An Antibody Fv Against a DUF6275 Family Protein, Edit by Edit

The target is a DUF6275 family protein from Gemmiger. The binder is an antibody Fv, whose heavy-chain residues carry the prefix H: and light-chain residues L:, numbered sequentially along each chain.

Target sequence: MNEKDFTDRVRQMVSDYTNEHLDPTDGKRIRPEDVFIVWQCKTLQNSKAMASTVLPDGMYYEVTYDGDKHRFYLDAYKKFENRCIPA
Starting design, the first parent sequence: VH: EVQLLESGGGLVQPGGSLRLSCAASGFPVSINNMNWVRQAPGKGLEWVSSINVLFNANYYADSLKGRFTISRDNSKNTLYLQMNSLRAEDTAVYYCARSAGVSIDIWGQGTLVTVSS VL: QSVLTQPPSASGTPGQRVTISCTGTSSDLGDDFLVSWYQQLPGTAPKLLIYGNRFRASGVPNRFSGSKSGTSASLAISGLRSEDFADYYCGTLDLSVMSWVFGGGTRLEIK

Predicted complex (target, then binder):
Amino acid sequence: MNEKDFTDRVRQMVSDYTNEHLDPTDGKRIRPEDVFIVWQCKTLQNSKAMASTVLPDGMYYEVTYDGDKHRFYLDAYKKFENRCIPA
Amino acid sequence: EVQLLESGGGLVQPGGSLRLSCAASGFPVSINNMNWVRQAPGKGLEWVSSINVLFNANYYADSLKGRFTISRDNSKNTLYLQMNSLRAEDTAVYYCARSAGVSIDIWGQGTLVTVSS
Amino acid sequence: QSVLTQPPSASGTPGQRVTISCTGTSSDLGDDFLVSWYQQLPGTAPKLLIYGNRFRASGVPNRFSGSKSGTSASLAISGLRSEDFADYYCGTLDLSVMSWVFGGGTRLEIK
Repeated sequence: MNEKDFTDRVRQMVSDYTNEHLDPTDGKRIRPEDVFIVWQCKTLQNSKAMASTVLPDGMYYEVTYDGDKHRFYLDAYKKFENRCIPA
Repeated sequence: EVQLLESGGGLVQPGGSLRLSCAASGFPVSINNMNWVRQAPGKGLEWVSSINVLFNANYYADSLKGRFTISRDNSKNTLYLQMNSLRAEDTAVYYCARSAGVSIDIWGQGTLVTVSS
Repeated sequence: QSVLTQPPSASGTPGQRVTISCTGTSSDLGDDFLVSWYQQLPGTAPKLLIYGNRFRASGVPNRFSGSKSGTSASLAISGLRSEDFADYYCGTLDLSVMSWVFGGGTRLEIK
């Protein structure tokens, strides 16, 4: 899967997921162009990206394409804790 | 109710130092992106520095590198800006701010720093 | 190193619609850049109005709207009111260097 096809699917999947989990009384809907890619990589037939949206909800999404099995995984994250640990 | 309250501003001579504080309430600074933005009298907004919690990194405007240090104390829920080697052009109101996604959604009321002989 | 250009001033009469522009090059405000707008009432801190080019922040009246086309973004204010007298700033996060960039600001006067 080329880079553009992968990022298009990431934006669509993340926007769909976000819209499914918005409060229906809020009236907000996002589009794929409201998703931004934080980073991405490709190794062999697999691809991965981390994305977020324009919403101030603190959410991050990890989307993986498994090229061997022709399927996607979406992981939804919200940061729970950040610690600074001296070396 | 989320709030940011800056303190530590004042009058300082050129070459001096000052540490600004920002007390946050209603959310933990430890897991949120935090910023300092300044505004010289009669001028526009200028970004100064950020702590980014996704990258666990601190960022600075190019013109300010080496003189200013952003930090935080998570146990006090407080953001800091250490300002050294102050110059007249550093005179501004300094705003503490939280960013989320691609916008700065929470602003403090600001603290005035005046650098003058 | 991004630069966002705004007109230094704008004006309108009560009830009118005005727009405030924010422009950059493709490296400053291209398709991957998302614009936010901030209102600064006289003597107060900035307040977020618009994020993600077009979404209103909580509590912002629907007479405020945002849009972006190409390298140009616009804040539109319909039904102008005297309390809309303020400075308005566009801003964006440049993800390539993790820096915030603001436009120079536009002073909106209500005549």

No binding experiment stands behind these notes: the structures, the contacts and every effect on binding are predicted by a model.

The first mutant is H:L54R/L:R54S. In the parent sequence H:Leu54, in CDR-H2, rests against target Val38 and Tyr60. L:Arg54, in CDR-L2, forms a salt bridge with target Asp34 and sits near the like-charged target Arg31. The mutant ranks worse, so the parent sequence stays as it was. The model settles on no reliable pose for it, and the new contacts are unknown. One likely reason is that serine, having no charge, cannot keep the salt bridge, but the two edits are not separated.

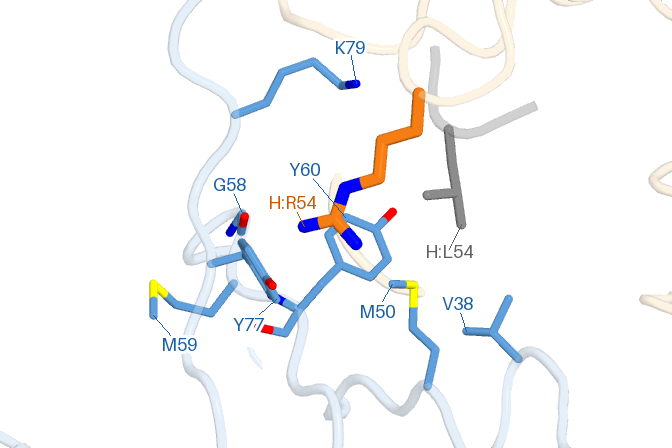
Close-up of H:L54R laid onto the earlier design's pose, with the old side chain gray, the new one orange and target residues blue, among them Val38, Met50, Tyr60 and Lys79. Throughout, dashed lines are the polar contacts of just the one model drawn; a bond that most other predictions lack is treated as absent in the text.

Next is H:S30E/L:V97T. H:Ser30, in CDR-H1, only grazes target Asn82, and L:Val97, in CDR-L3, has no lasting contact with the target. This mutant ranks better than the parent sequence, and both edits are carried forward. H:Glu30 now lies against target Glu81 and Asn82, and its side chain hydrogen-bonds to the backbone of Asn82, although its negative charge sits close to that of Glu81. L:Thr97 still makes no lasting contact. The longer, polar glutamate may explain the gain, though L:V97T came with it.

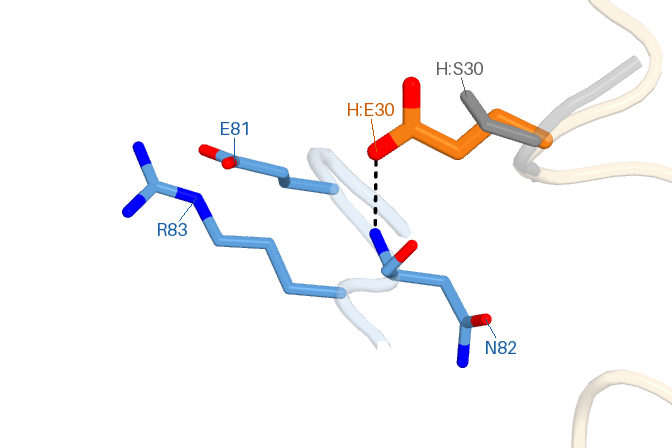
Close-up of H:S30E with target Glu81, Asn82 and Arg83.

The following mutant is H:E30S/H:G101S. H:Glu30 has the contacts with target Glu81 and Asn82 just described, while H:Gly101, in CDR-H3, brushes target Phe36, Thr53 and Leu55. A large predicted loss follows, and the parent sequence is kept. No trustworthy pose emerges, so what the two serines touch cannot be said. Serine is probably too short to hold all of glutamate's contacts, but how much of the loss belongs to position 101 is open.

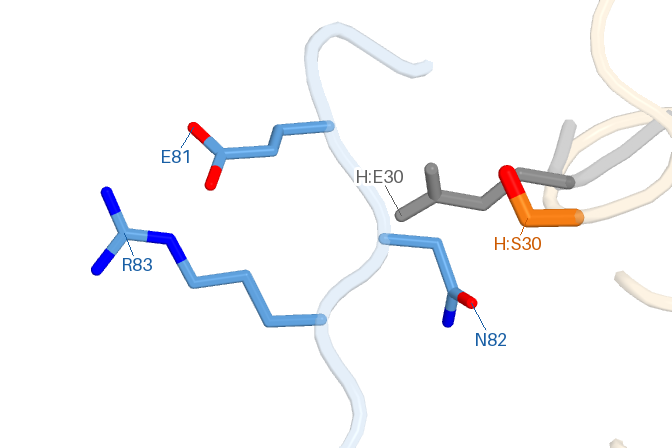
Close-up of H:E30S with target Glu81, Asn82 and Arg83.

H:N33L/H:V102L/H:D105E changes three heavy-chain residues. H:Asn33, in CDR-H1, skims target Tyr60. H:Val102, in CDR-H3, rests against target Phe36 and Val54, and H:Asp105, also in CDR-H3, skims target Pro56. The mutant ranks far worse and is dropped. Its pose is too uncertain to read contacts from. Leucine at 102 is as greasy as valine but larger, so crowding is a possible cause, with the other two edits equally open to blame.

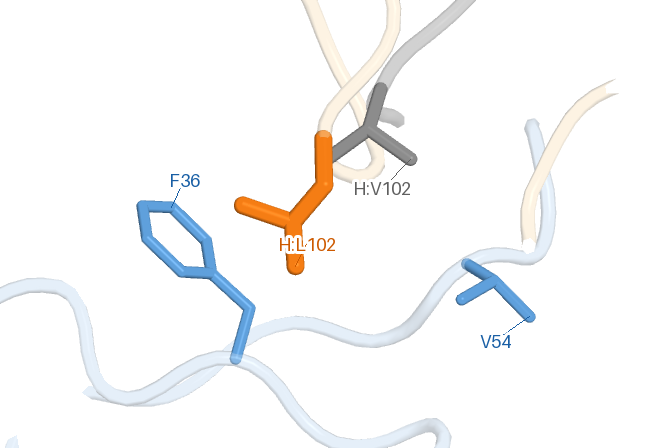
Close-up of H:V102L with target Phe36 and Val54.

In H:N56Q/L:G52Y, one edit falls in each chain. H:Asn56, in CDR-H2, hydrogen-bonds to target Asn82. L:Gly52, in CDR-L2, lightly touches target Asp34 and Val54. Together the edits are predicted to diminish binding severely, and the parent sequence is unchanged. The model gives no firm placement for either new residue. Tyrosine is far bulkier than glycine and may not fit so close to the target, though the glutamine could also matter.

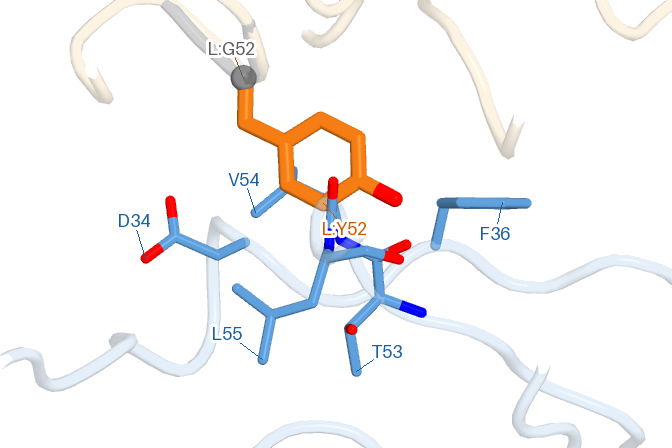
Close-up of L:G52Y laid onto the earlier design's pose, with target Asp34, Phe36, Thr53, Val54 and Leu55.

The mutant H:V102Y/L:R56A/L:L95I returns to H:Val102, which rests against target Phe36 and Val54. L:Arg56, in CDR-L2, grazes target Lys28, and L:Leu95, in CDR-L3, lies against target Phe36. Against the parent sequence it ranks far worse, and none of its edits is kept. Its new contacts cannot be read with any confidence. Tyrosine is much larger than valine, so bulk at H:102 is again a plausible cause, not a proven one.

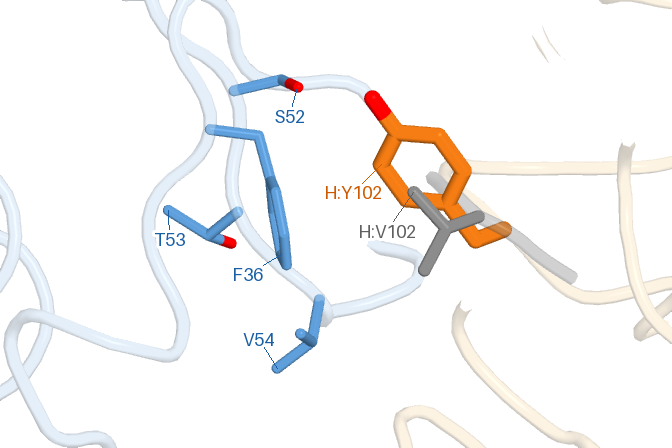
Close-up of H:V102Y with target Phe36, Ser52, Thr53 and Val54.

H:V53H/H:F55V alters two neighbors in CDR-H2. H:Val53 lies against target Lys79 and hydrogen-bonds to it through its own backbone, while H:Phe55 rests against target Val38. The predicted loss is large, and the parent sequence stands. No pose is secure enough to show what replaces these contacts. Valine at 55 is still greasy but smaller than phenylalanine, so it would likely cover less of Val38; the histidine's share is unknown.

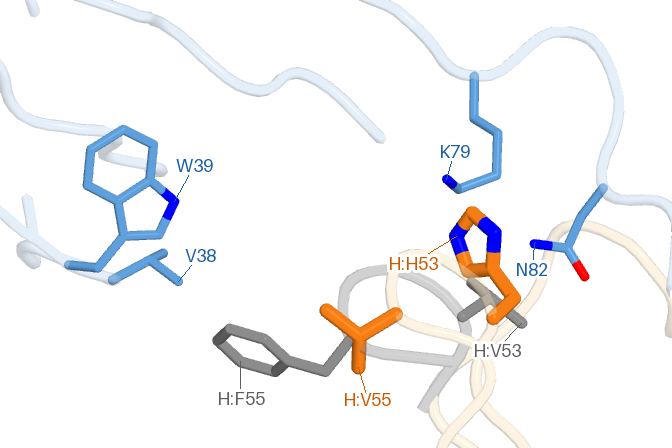
Close-up of H:V53H/H:F55V laid onto the earlier design's pose, with target Val38, Trp39, Lys79 and Asn82.

Now consider H:I31Q/L:R54D. H:Ile31, in CDR-H1, rests against target Lys79 and Glu81. L:Arg54 keeps its salt bridge with target Asp34 and, in this parent sequence, also lies along target Arg31 despite the like charge. The mutant ranks far worse and is set aside. The model commits to no placement for the new side chains. Aspartate reverses the charge facing Asp34, which probably hurts, but glutamine at H:31 changed at the same time.

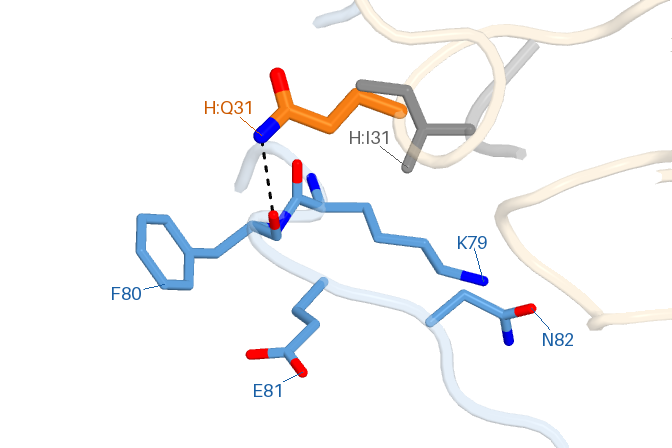
Close-up of H:I31Q with target Lys79, Phe80, Glu81 and Asn82.

H:E30N/L:R54K touches two charged residues. H:Glu30 rests against target Glu81 and Asn82 and hydrogen-bonds to the backbone of Asn82; L:Arg54 has its salt bridge with target Asp34. Binding is predicted to diminish by a wide margin, and the parent sequence is retained. Again the pose is unreliable. Lysine keeps arginine's positive charge, so charge alone does not explain this result, and the contacts do not settle which edit matters more.

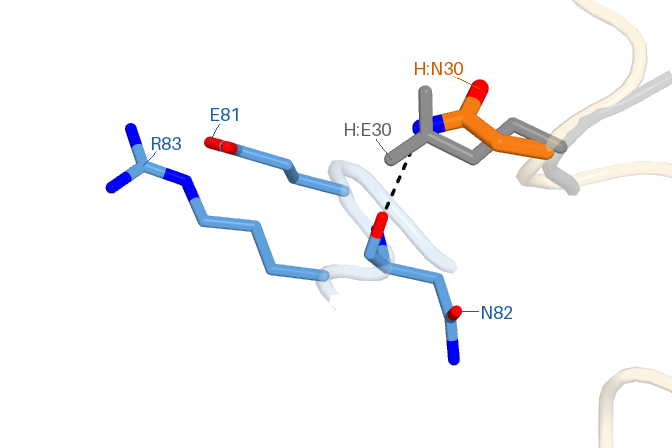
Close-up of H:E30N with target Glu81, Asn82 and Arg83.

The triple mutant H:F55S/H:A100L/H:V102Y spans CDR-H2 and CDR-H3. H:Phe55 lies against target Val38, H:Ala100 against target Pro56, and H:Val102 against target Phe36 and Val54. It ranks far worse than the parent sequence, which does not change. Where the new residues would sit is not resolved. Serine is small and polar where phenylalanine met a greasy valine, a likely handicap, but two larger residues arrive in CDR-H3 alongside it.

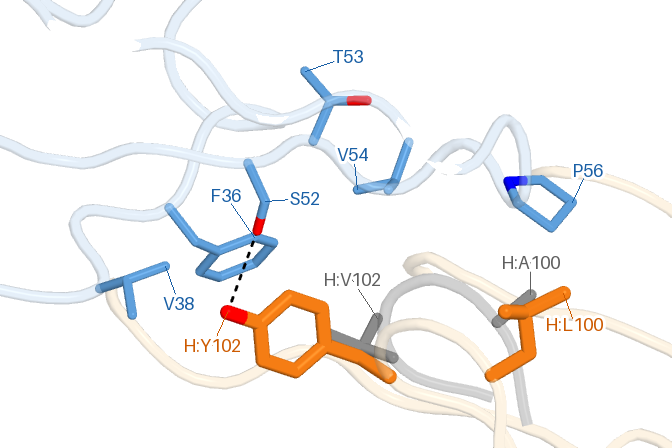
Close-up of H:V102Y/H:A100L with target Phe36, Val38, Thr53, Val54 and Pro56.

L:G52N/L:R54T works within CDR-L2. L:Gly52 skims target Asp34 and Val54, and L:Arg54 pairs with target Asp34. The outcome is a large predicted loss, so neither edit is carried forward. The new contacts remain undefined. Threonine has no charge to offer Asp34, which is a probable cause, although asparagine also adds bulk where glycine had none.

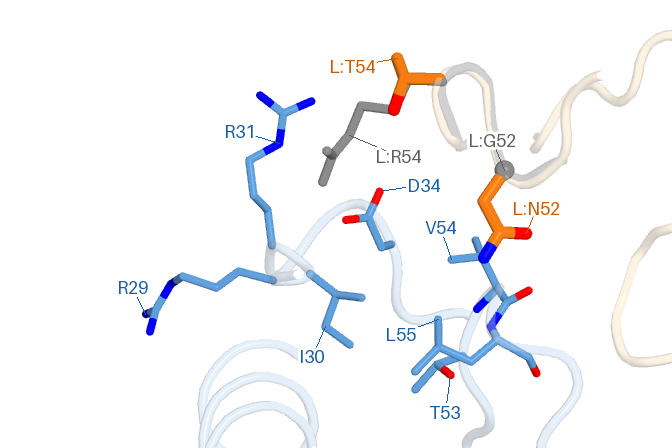
Close-up of L:R54T/L:G52N laid onto the earlier design's pose, with target Arg29, Arg31, Asp34, Val54 and Leu55.

The same loop is edited in L:R54M/L:F55L. L:Arg54 holds the salt bridge with target Asp34, and L:Phe55 rests against target Lys28, Arg29, Ile30 and Val54. This mutant ranks far worse, leaving the parent sequence in place. The model offers no dependable view of the new side chains. Methionine is long but uncharged, so it cannot replace the salt bridge; losing the phenylalanine ring may cost something too.

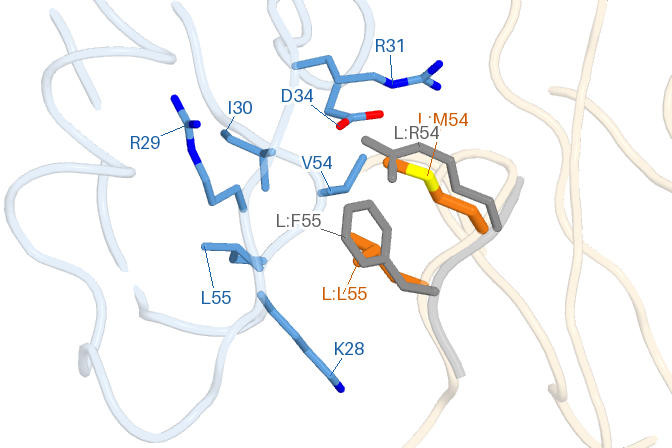
Close-up of L:F55L/L:R54M with target Lys28, Arg29, Ile30, Asp34 and Val54.

L:Y51L/L:G52R begins at the framework edge of that loop. L:Tyr51 hydrogen-bonds to target Lys28 and rests against target Val54, Leu55 and Pro56, while L:Gly52 brushes target Asp34 and Val54. The pair is predicted to weaken binding greatly, and the parent sequence remains. Its pose is not defined well enough to list new contacts. Leucine's side chain cannot hydrogen-bond, a likely weakness here, yet the large arginine at 52 is just as much a suspect.

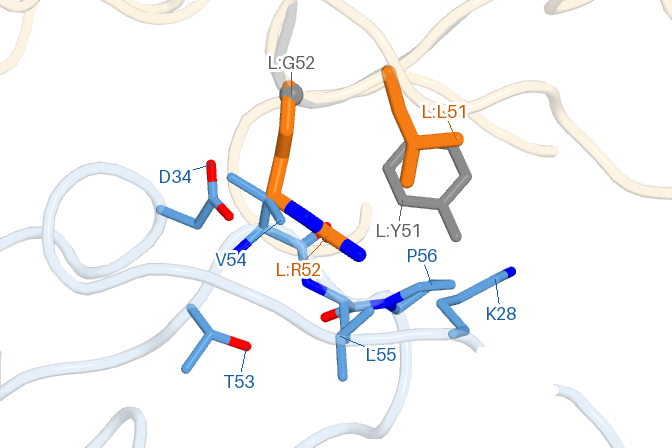
Close-up of L:Y51L/L:G52R laid onto the earlier design's pose, with target Lys28, Asp34, Val54, Leu55 and Pro56.

The mutant H:G101D/L:D32E/L:R54K places edits in three loops. H:Gly101 grazes target Phe36, Thr53 and Leu55. L:Asp32, in CDR-L1, has no lasting contact with the target, and L:Arg54 pairs with target Asp34. Compared with the parent sequence, it ranks far worse and is not kept. No clear placement is available for the new residues. Aspartate brings a charge close to greasy Phe36 and Leu55, which may be unfavorable, but the three effects cannot be pulled apart.

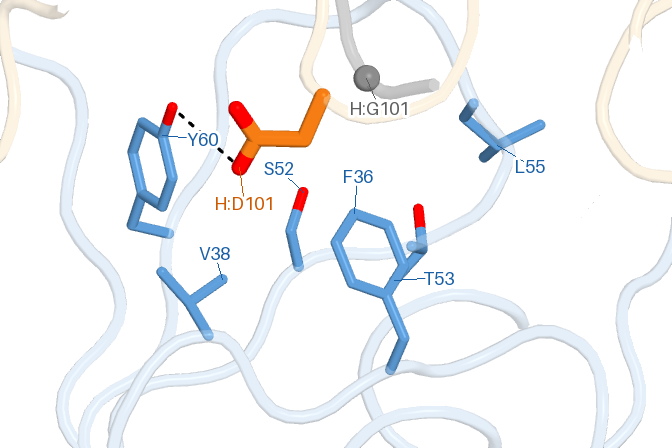
Close-up of H:G101D with target Phe36, Val38, Thr53, Leu55 and Tyr60.

Another triple is H:E30S/L:L34F/L:S99K. H:Glu30 rests against target Glu81 and Asn82 and hydrogen-bonds to the backbone of Asn82. L:Leu34, in CDR-L1, lies against target Val54, and L:Ser99, in CDR-L3, has no lasting contact. The predicted gain is large, and all three edits enter the parent sequence. H:Ser30 goes back to skimming Asn82, L:Lys99 still makes no lasting contact, and L:Phe34 now reaches target Glu33, Asp34, Phe36 and Val54. The larger aromatic ring is the likeliest source of the gain. Serine at H:30, present in an earlier losing mutant, is evidently tolerated in this company.

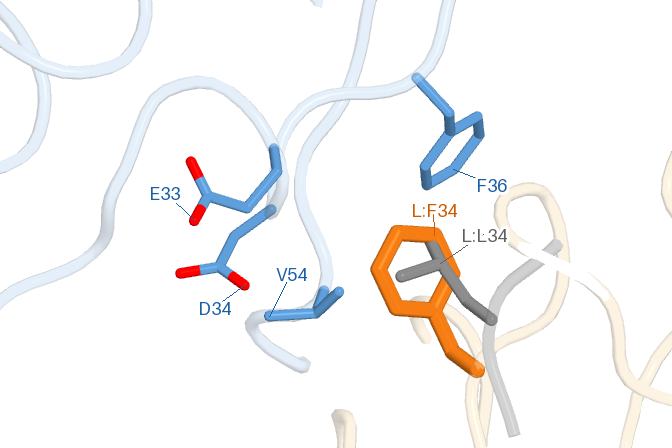
Close-up of L:L34F with target Glu33, Asp34, Phe36 and Val54.

From this new parent sequence comes H:L54A/L:R54D/L:F55L. H:Leu54 rests against target Val38, Met50 and Tyr60. L:Arg54 forms its salt bridge with target Asp34, and its side chain hydrogen-bonds to the backbone of target Arg29. L:Phe55 covers target Lys28, Arg29, Ile30 and Val54. The mutant ranks far worse, and the parent sequence holds. This time the new contacts are visible: H:Ala54 keeps only Tyr60, L:Asp54 trades Asp34 for a salt bridge with target Arg31, and L:Leu55 merely grazes Arg29, Val54 and Leu55. Smaller side chains probably leave too much greasy surface uncovered, and the new salt bridge does not make up for the combined losses.

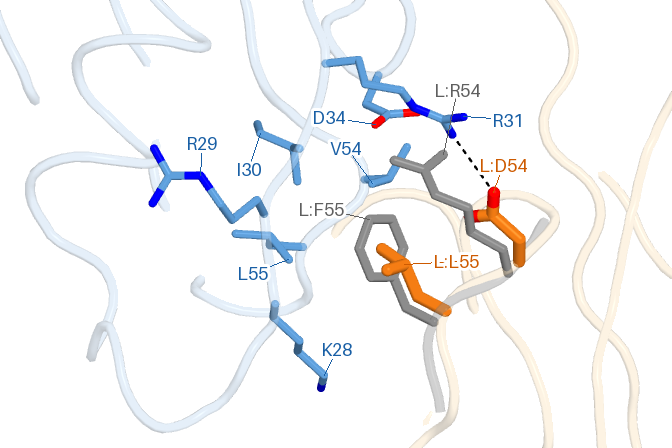
Close-up of L:F55L/L:R54D with target Lys28, Arg29, Arg31, Asp34 and Val54.

H:G101S/L:D32Y revisits two positions. H:Gly101 lightly touches target Thr53, Val54, Leu55 and Pro56, and L:Asp32 has no lasting contact. The mutant ranks better, and both edits join the parent sequence. The side chain of H:Ser101 hydrogen-bonds to the backbone of Thr53. L:Tyr32 rests against target Phe36, and its side chain hydrogen-bonds to the backbone of target Ile37, while L:Phe34 gives up its contact with Glu33. Tyrosine, both aromatic and polar, suits these two contacts and probably contributes, as may the serine.

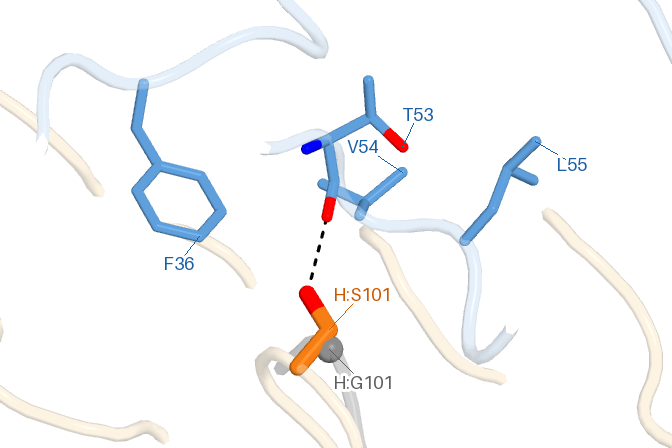
Close-up of H:G101S with target Phe36, Thr53, Val54 and Leu55.

H:V102M/L:G52L again alters one residue in each chain. H:Val102 rests against target Phe36 and Val54, and L:Gly52 skims Val54. The mutant is predicted to lose much of the parent sequence's binding, so neither edit is kept. The model does not fix a pose for it. Both new side chains are greasy but longer than the old ones, so size rather than polarity is the likelier problem.

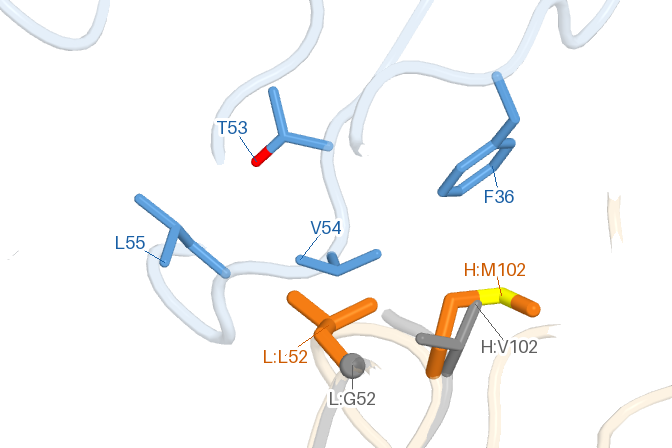
Close-up of H:V102M/L:G52L laid onto the earlier design's pose, with target Phe36, Thr53, Val54 and Leu55.

The best design is therefore the H:G101S/L:D32Y mutant. It ranks far better than the starting design, and the model is confident of its pose. Relative to the start it carries H:G101S, L:D32Y, L:L34F, L:V97T and L:S99K, with H:Ser30 as it began.

Final design: VH: EVQLLESGGGLVQPGGSLRLSCAASGFPVSINNMNWVRQAPGKGLEWVSSINVLFNANYYADSLKGRFTISRDNSKNTLYLQMNSLRAEDTAVYYCARSASVSIDIWGQGTLVTVSS VL: QSVLTQPPSASGTPGQRVTISCTGTSSDLGDYFFVSWYQQLPGTAPKLLIYGNRFRASGVPNRFSGSKSGTSASLAISGLRSEDFADYYCGTLDLSTMKWVFGGGTRLEIK

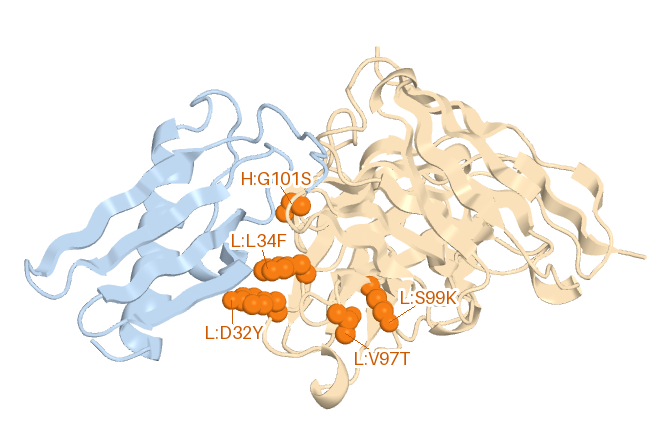
The whole final complex, with the target pale blue, the binder pale orange and the side chains that differ from the start as orange spheres.

What does this target want from a binder? The predictions favor greasy and aromatic side chains over its strand surface. H:Leu54 covers target Val38, Met50 and Tyr60, and H:Phe55 adds to Val38. L:Phe34, L:Tyr32, L:Leu95 and H:Val102 gather around Phe36, with Phe34 and Val102 also meeting Val54. Shrinking H:54 or H:55, or making them polar, appears only in losing mutants. H:102 seems to want valine itself: leucine, methionine and tyrosine all lose, though always in company.

Beside this patch, the predictions favor an arginine at L:54, facing target Asp34. Serine, threonine, methionine, aspartate and even lysine all appear in losing mutants, never alone. L:Phe55 and L:Tyr51 are best left aromatic, and L:52 best left as glycine, since every larger residue tried there loses. At the other edge, H:Ile31 and H:Val53 rest against Lys79, and H:Asn56 and the framework residue H:Arg72 hydrogen-bond to Asn82; the few edits made to the first three all sit in losing mutants.

Some lessons depend on context. Serine at H:101 loses in one mutant and gains in another, and H:30 has both gained and lost as serine. The safest reading is to build aromatic contact around Phe36, keep the arginine facing Asp34, and avoid extra bulk at H:102 and L:52.